The binder covers a patch on an EVE domain-containing protein from Bartonella, made of several strands, the loops beside them and a little helix. This surface offers both backbone for hydrogen bonding and nonpolar side chains to rest against.

Target sequence: MKHWAAVILRAYARLAAEFGFLQVCHGKATSLRQTSKGDEVFIYCPRNEMGTGQNLQTIEFQCVFTGNHIYQVEQAPHFLPFRKGVIFKKQE

Starting binder, an 86-residue minibinder: DDDYGVLVSFDELVKEAEKLLEQLDKKPSSKIVSRLIAELTILYKMGKMIDKERDKKVRKLIDKFREIAEKKGIDISEFKEFIKKQ

Co-folded model of the target and the binder:
């Protein structure tokens, strides 16, 4: 089991938590291929949103990869990012 | 597309921090200081959540950063206060 840091905006992390996936590195698969089922991810949110950011400097979320399957979606015309399924840990 | 950031392992972050510390020790740089603060903040929080061995490794990196900053006259007071509050 490996431990990962994902550095993403809080707004995007909340979407990921809602839909149970992780998308990183502008939708590329390279880093996702290095992960395995059961690997733990610590999501660090440096800012709330692009360009308007309040510096948060906190690990807001934790998730675990639920499998090894990498799938691709059409998020927008000409943007077909790769995603990997995760389950988010409950916040206390 | 532009805010989906990096996915990096704990071990890779440690290696990057070690590289940045070596570079900072050779030549002061505000860019390197900023990167070290960000990466060590992440590592500090992660290490405490993973296990004692990783927590100890990160504390050694932070001690080295403090040592180099003091030697080079770099003010990292804000970072030190942040770690102290944790």
């Amino acid at each position: 089991m490996k431990h990962w840091a994902a550095v993403i905006l809080r707004a995007y992390a909340r979407l990921a938590a809602e839909f149970g996936f992780l998308q990183v590195c502008h939708g590329k698969a390279t880093s996702l291929r290095q992960t395995s089922k059961g690997d733990e991810v610590f999501i660090y949110c440096p800012r709330n949103e692009m360009g308007t950011g309040q510096n948060l400097q906190t690990i807001e979320f934790q998730c675990v990869f639920t499998g090894n399957h990498i799938y691709q979606v059409e998020q927008a015309p000409h943007f077909l990012p790769f995603r990997k399924g995760v389950i988010f840990k409950k916040q206390e | 597309d532009d805010d989906y950031g990096v996915l990096v392992s704990f071990d890779e972050l440690v290696k990057e921090a070690e590289k940045l510390l070596e570079q900072l020790d050779k030549k002061p740089s505000s860019k390197i200081v900023s990167r070290l603060i960000a990466e060590l903040t992440i590592l500090y929080k992660m290490g405490k959540m993973i296990d004692k061995e990783r927590d100890k490794k990160v504390r050694k990196l932070i001690d080295k950063f403090r040592e180099i900053a003091e030697k080079k006259g770099i003010d990292i007071s804000e970072f030190k206060e942040f770690i102290k509050k944790q």

All structures and binding outcomes here are computational estimates, and none has been measured. The binder's first strand pairs with target A5, V7 and C25, while its second helix lies across target F42, Y44 and I59. Every replacement is made in the binder, on the running best.

What happens with I42->L + I50->L + R54->A?

Result: Predicted affinity falls sharply. In the second helix, I42 rests on target Y44 and I50 on target H3 and F42, while R54 in the third helix only grazes H3. The new design cannot be placed reliably, so the cause stays unresolved.

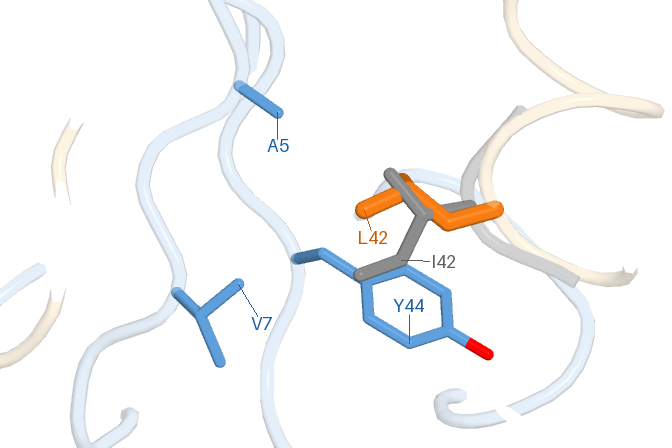
I42->L near target A5, V7 and Y44, with the old side chain gray, the new one orange and target residues blue. Here and below, any dashes link polar atoms that lie close in one sampled model; the text goes by what most predictions agree on, which may be fewer bonds.

How does L7->T + T41->F + I42->L fare?

Result: The calculation strongly disfavors it. Binder L7, on the strand, nestles among target W4, A6, V24 and S31, and smaller, polar threonine may fill that space poorly. With no trustworthy complex and two helix replacements near target Y44, that remains a guess.

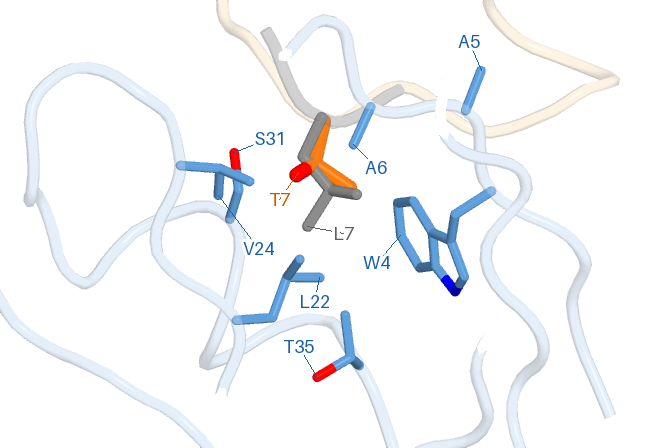
L7->T among target W4, A6, V24 and S31.

What about I42->V + I50->V + R54->N?

Result: This is expected to be a much weaker binder. Each valine is a carbon shorter than the isoleucine that reaches target Y44 or F42. Nonpolar contact may be lost, but no dependable arrangement emerges to show it.

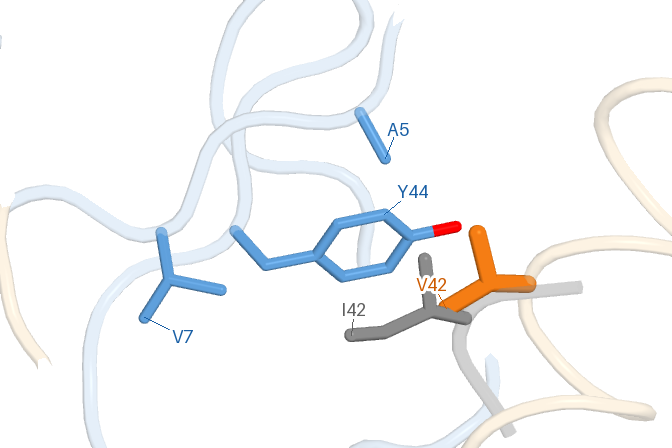
I42->V near target A5, V7 and Y44.

Where does G5->L + K45->D + I50->Q lead?

Result: The modelled interface deteriorates badly, leaving the binder's placement uncertain. Binder G5 pairs with the backbone of target C25, K45 leans on target I59, and I50 on target F42. Added bulk, reversed charge and added polarity could each contribute.

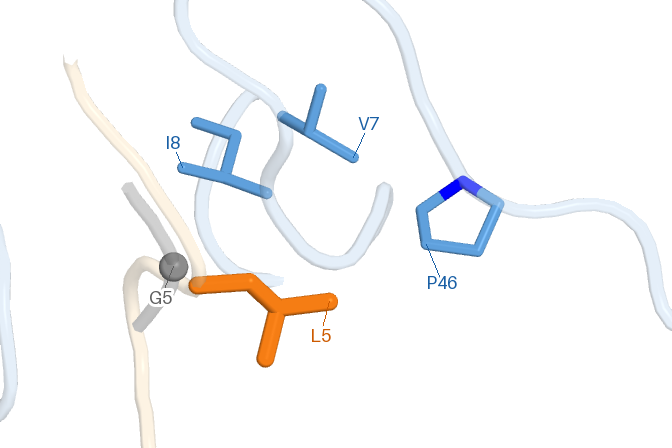
G5->L near target V7, I8 and P46.

What follows from G5->D + V8->I + E12->T?

Result: Predicted affinity rises, and this becomes the running best. Binder D5 keeps the pairing with target C25, adds pairing with V7, touches V24 and hydrogen-bonds to the backbone of C25 and H26. A short carboxylate suits a loop's exposed amide groups, so D5 is the likeliest contributor, though it is not isolated. Binder I8 still pairs with target A5, and T12 gives up faint contact with target W4 and Q34.

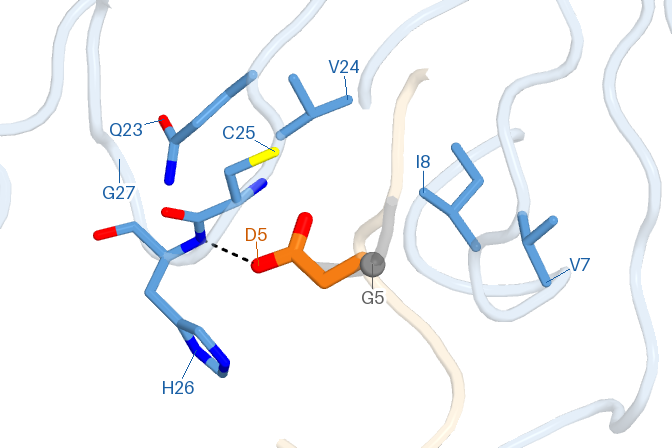
G5->D beside target V7, V24, C25 and H26.

How does D5->M + V6->M + I42->Y compare?

Result: It is predicted to be very harmful. Binder M5 merely brushes target V7 and C25, losing the aspartate's hydrogen bonds. M6 keeps its pairing with target V7 and Y42 adds a hydrogen bond at target Y44, which points toward position 5 as the likely cost.

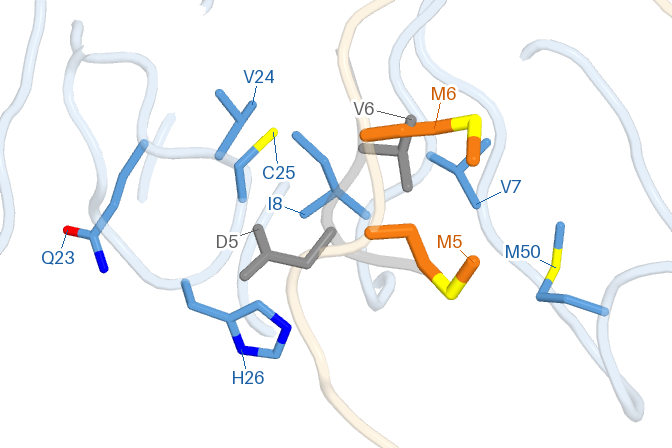
D5->M and V6->M near target V7, C25 and H26.

What does L7->M + L13->M + M46->Q do?

Result: Predicted affinity drops steeply. Binder M7 keeps leucine's partners and reaches target L32, while position 13 still skims target A5. In the second helix, M46 spans target H3, W4, A5 and F42; Q46 rests only against F42 and hydrogen-bonds to the W4 backbone. A polar amide may be a poor trade for that broad coverage.

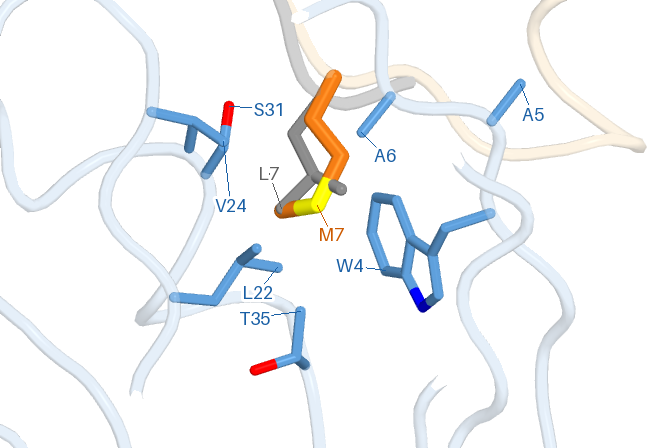
L7->M among target W4, A6, V24 and S31.

And I8->F + S9->I + L13->K?

Result: A much weaker binder is expected. Binder F8 keeps its pairing with target A5 and now presses against it, I9 still meets target W4, and K13 loses a marginal touch with A5. These contacts do not explain the drop; lysine might disturb the binder's own core.

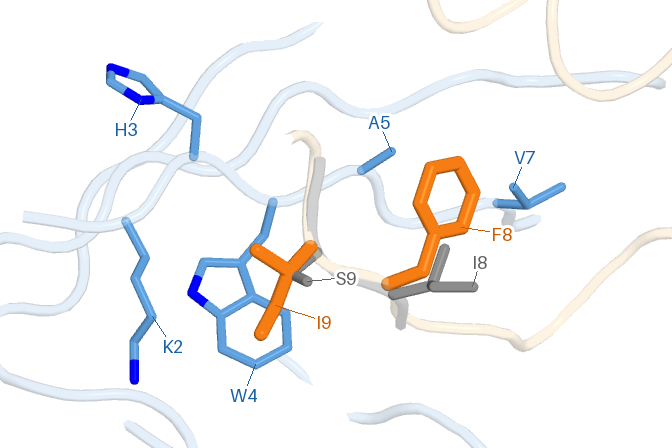
I8->F and S9->I near target H3, W4 and A5.

What comes of F10->I + L13->Y + M46->H?

Result: The design is heavily disfavored by the calculation and has no credible placement. Binder F10, in the first helix, and M46 both lie against target H3. Reshaping both, along with position 13, may spoil the fit around that strand.

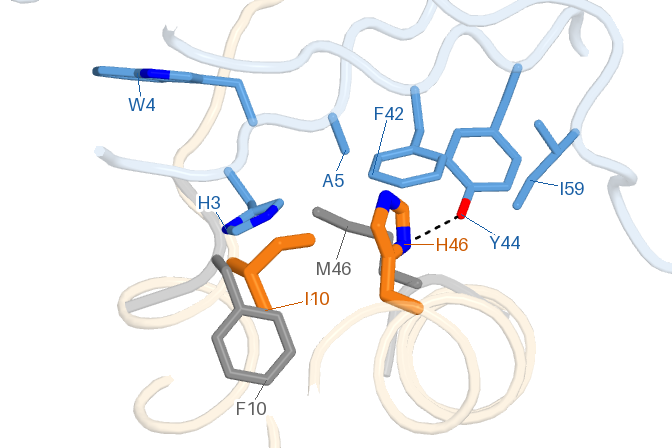
M46->H and F10->I near target H3, W4, A5 and F42.

What does F10->N do alone?

Result: Predicted affinity falls. Binder N10 still pairs with and touches target H3, so the contacts do not account for the loss. Phenylalanine's large nonpolar ring may cover the histidine better or support the binder's fold.

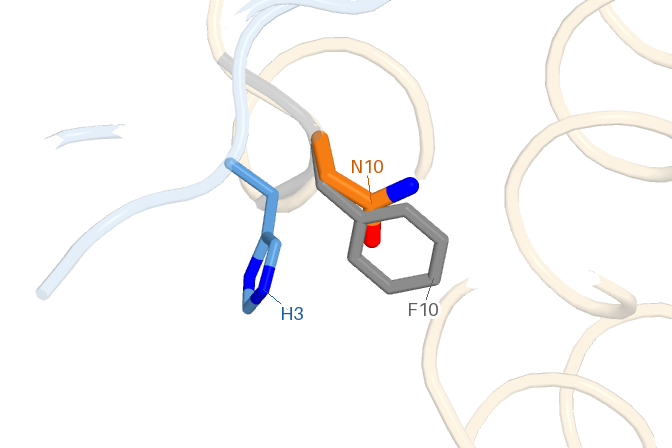
F10->N beside target H3.

How about L7->M + L13->I + I50->L?

Result: The modelled interface deteriorates greatly. Binder M7 extends to target L32 and T35, I13 stays at the fringe of target A5, and L50 keeps target H3 and F42. No partner is lost, so the cause is unclear; side-chain shape may matter more than reach.

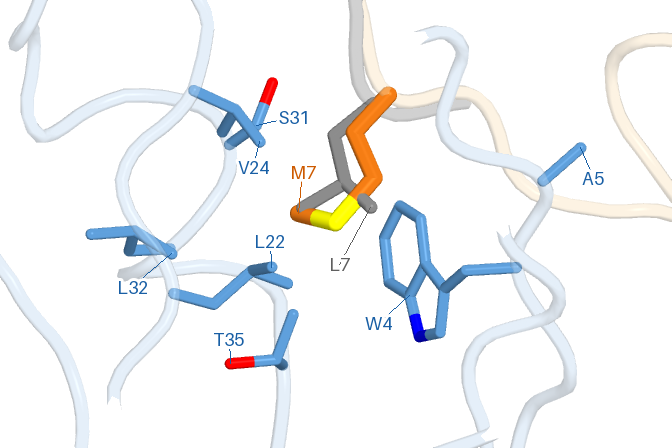
L7->M among target W4, V24, S31, L32 and T35.

What is the effect of L36->V + T41->N + K45->Q?

Result: A stronger binder is expected, and all three replacements carry forward. In the second helix, T41 hardly reaches target Y44, whereas N41 hydrogen-bonds to it and to the Q57 backbone. Binder Q45 keeps lysine's contact with target I59, adds T58, and bonds to the backbone of Q57 and I59. Amides both donate and accept hydrogen bonds, which plausibly suits this exposed strand. Position 36 stays off the interface.

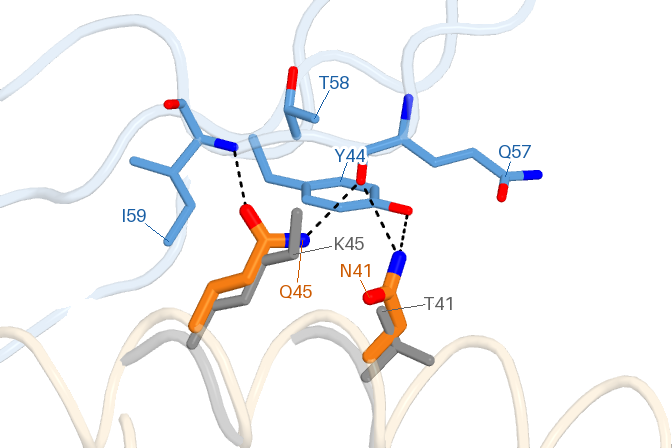
K45->Q and T41->N beside target Y44, Q57, T58 and I59.

Where does S9->A + I42->V + R54->S take us?

Result: The calculation disfavors it. Binder A9 and V42 still meet target W4 and Y44, but S54 loses a light touch with target H3, and binder N41 loses its bond to target Q57. The smaller valine may let the helix shift.

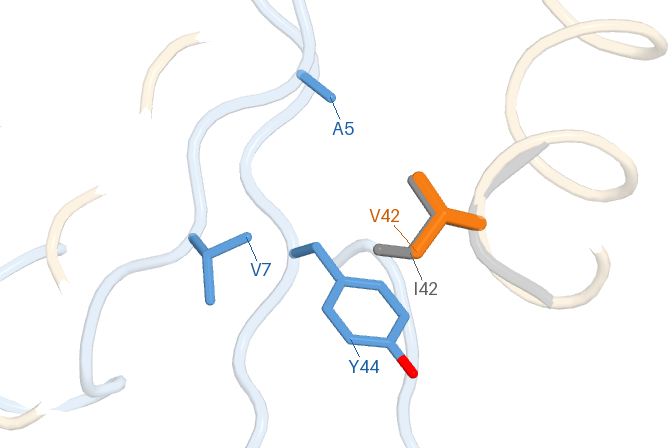
I42->V near target A5, V7 and Y44.

What happens with L7->D alone?

Result: Predicted affinity plunges. Binder D7 retains target V24 and S31 but loses W4 and A6, and nearby binder D5 loses its bonds to target C25 and H26. A charge in this largely nonpolar pocket seems to unsettle the neighboring strand contacts too.

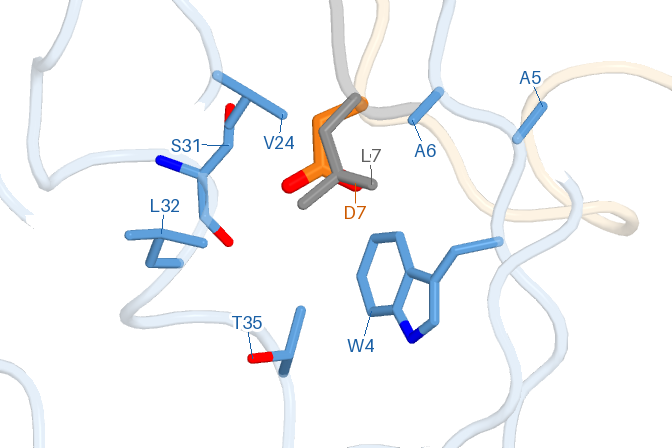
L7->D among target W4, A6, V24 and S31.

How does V6->Y fare?

Result: The modelled interface improves, making this the running best. Like valine, binder Y6 pairs with and lies against target V7. Nearby, binder D3 gains a salt bridge to target R47 and binder Y4 reaches V7. The larger ring may help indirectly, by settling the binder's N-terminal loop.

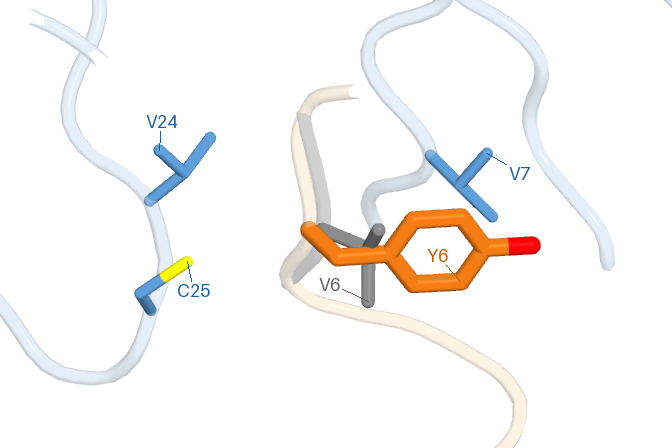
V6->Y near target V7, V24 and C25.

What about M49->R in the second helix?

Result: Predicted affinity is essentially unchanged, so M49 stays. Both side chains lie on target F42 and I59. Arginine's long hydrocarbon stem can probably stand in for methionine while its charge reaches solvent.

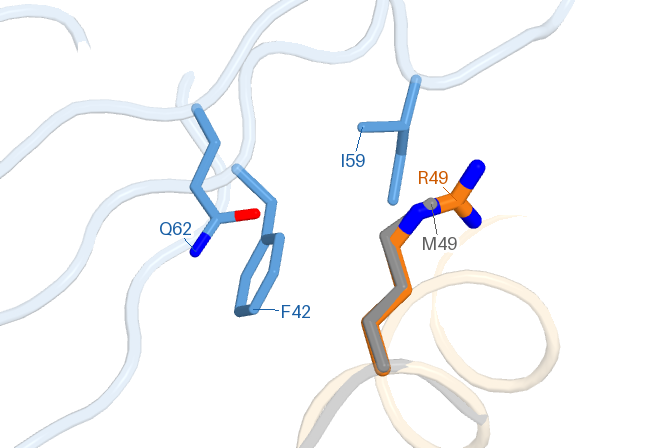
M49->R near target F42, I59 and Q62.

What does D5->F bring?

Result: It is predicted to be harmful. Binder F5 keeps backbone pairing with target V7 and C25 and finds target I8, L9 and Y12, but forfeits aspartate's extra bonds to C25 and H26. The salt bridge from binder D3 to target R47 also goes. New nonpolar contact apparently cannot repay those losses.

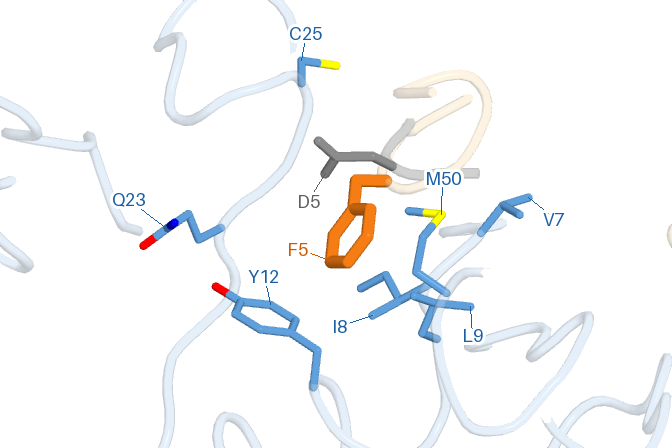
D5->F near target V7, I8, L9, Y12 and C25.

And T12->G in the first helix?

Result: The replacement is predicted to be harmless but brings no gain, so T12 remains. Neither residue keeps contact with the target, which probably explains the indifference.

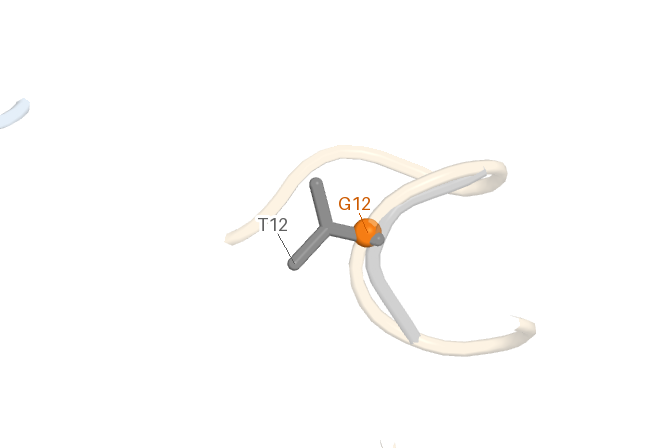
T12->G, with no target residue close enough to be drawn.

What follows from I37->F + A38->Q + D51->N?

Result: The modelled interface is about as good as before, and the running best stands. From the second helix, F37 now grazes target Q57 and Q38 meets target Y44, while loop position 51 stays clear. These peripheral contacts seem to add little.

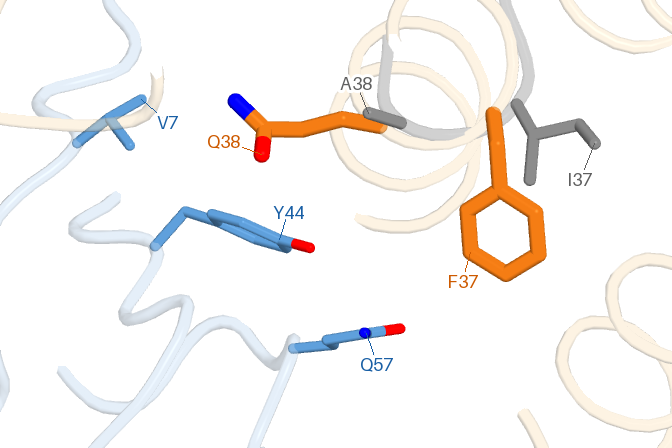
A38->Q and I37->F near target V7, Y44 and Q57.

The overall best carries G5->D + V6->Y + V8->I + E12->T + L36->V + T41->N + K45->Q. Its interface is modelled with confidence, and it is expected to bind far more strongly than the start.

Final binder: DDDYDYLISFDTLVKEAEKLLEQLDKKPSSKIVSRVIAELNILYQMGKMIDKERDKKVRKLIDKFREIAEKKGIDISEFKEFIKKQ

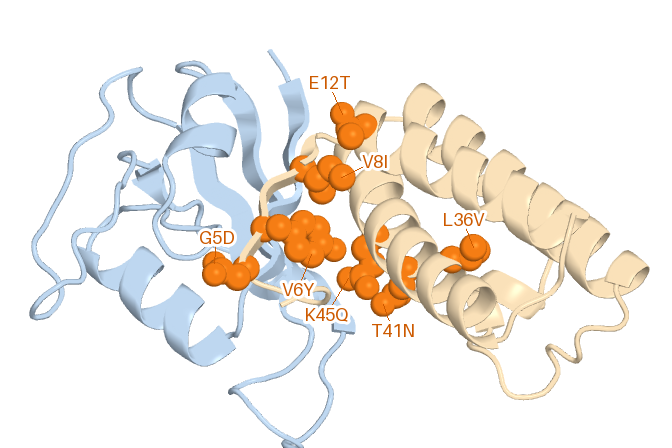
The whole final complex, target pale blue and binder pale orange, with side chains that differ from the start as orange spheres.

The predictions favor a binder strand that pairs along target H3, A5, V7 and C25. On it they prefer aspartate at position 5 for the backbone of target C25 and H26, tyrosine at 6, and leucine at 7 for the pocket of target W4, A6, V24 and S31. Phenylalanine at binder position 10 suits target H3.

On the second helix, the best design keeps nonpolar I42, M46 and I50 over target Y44, F42 and H3, and places amides at 41 and 45 toward target Y44 and Q57 to I59, though these positions were only changed in groups. Binder positions 12 and 49 tolerate the replacements tried.

The calculations argue against bulky nonpolar residues at binder position 5, a negative charge at 7 and a small polar residue at 10. Even conservative replacements at 7, 13, 42 and 50 deserve caution, since every design containing one is predicted to bind more weakly.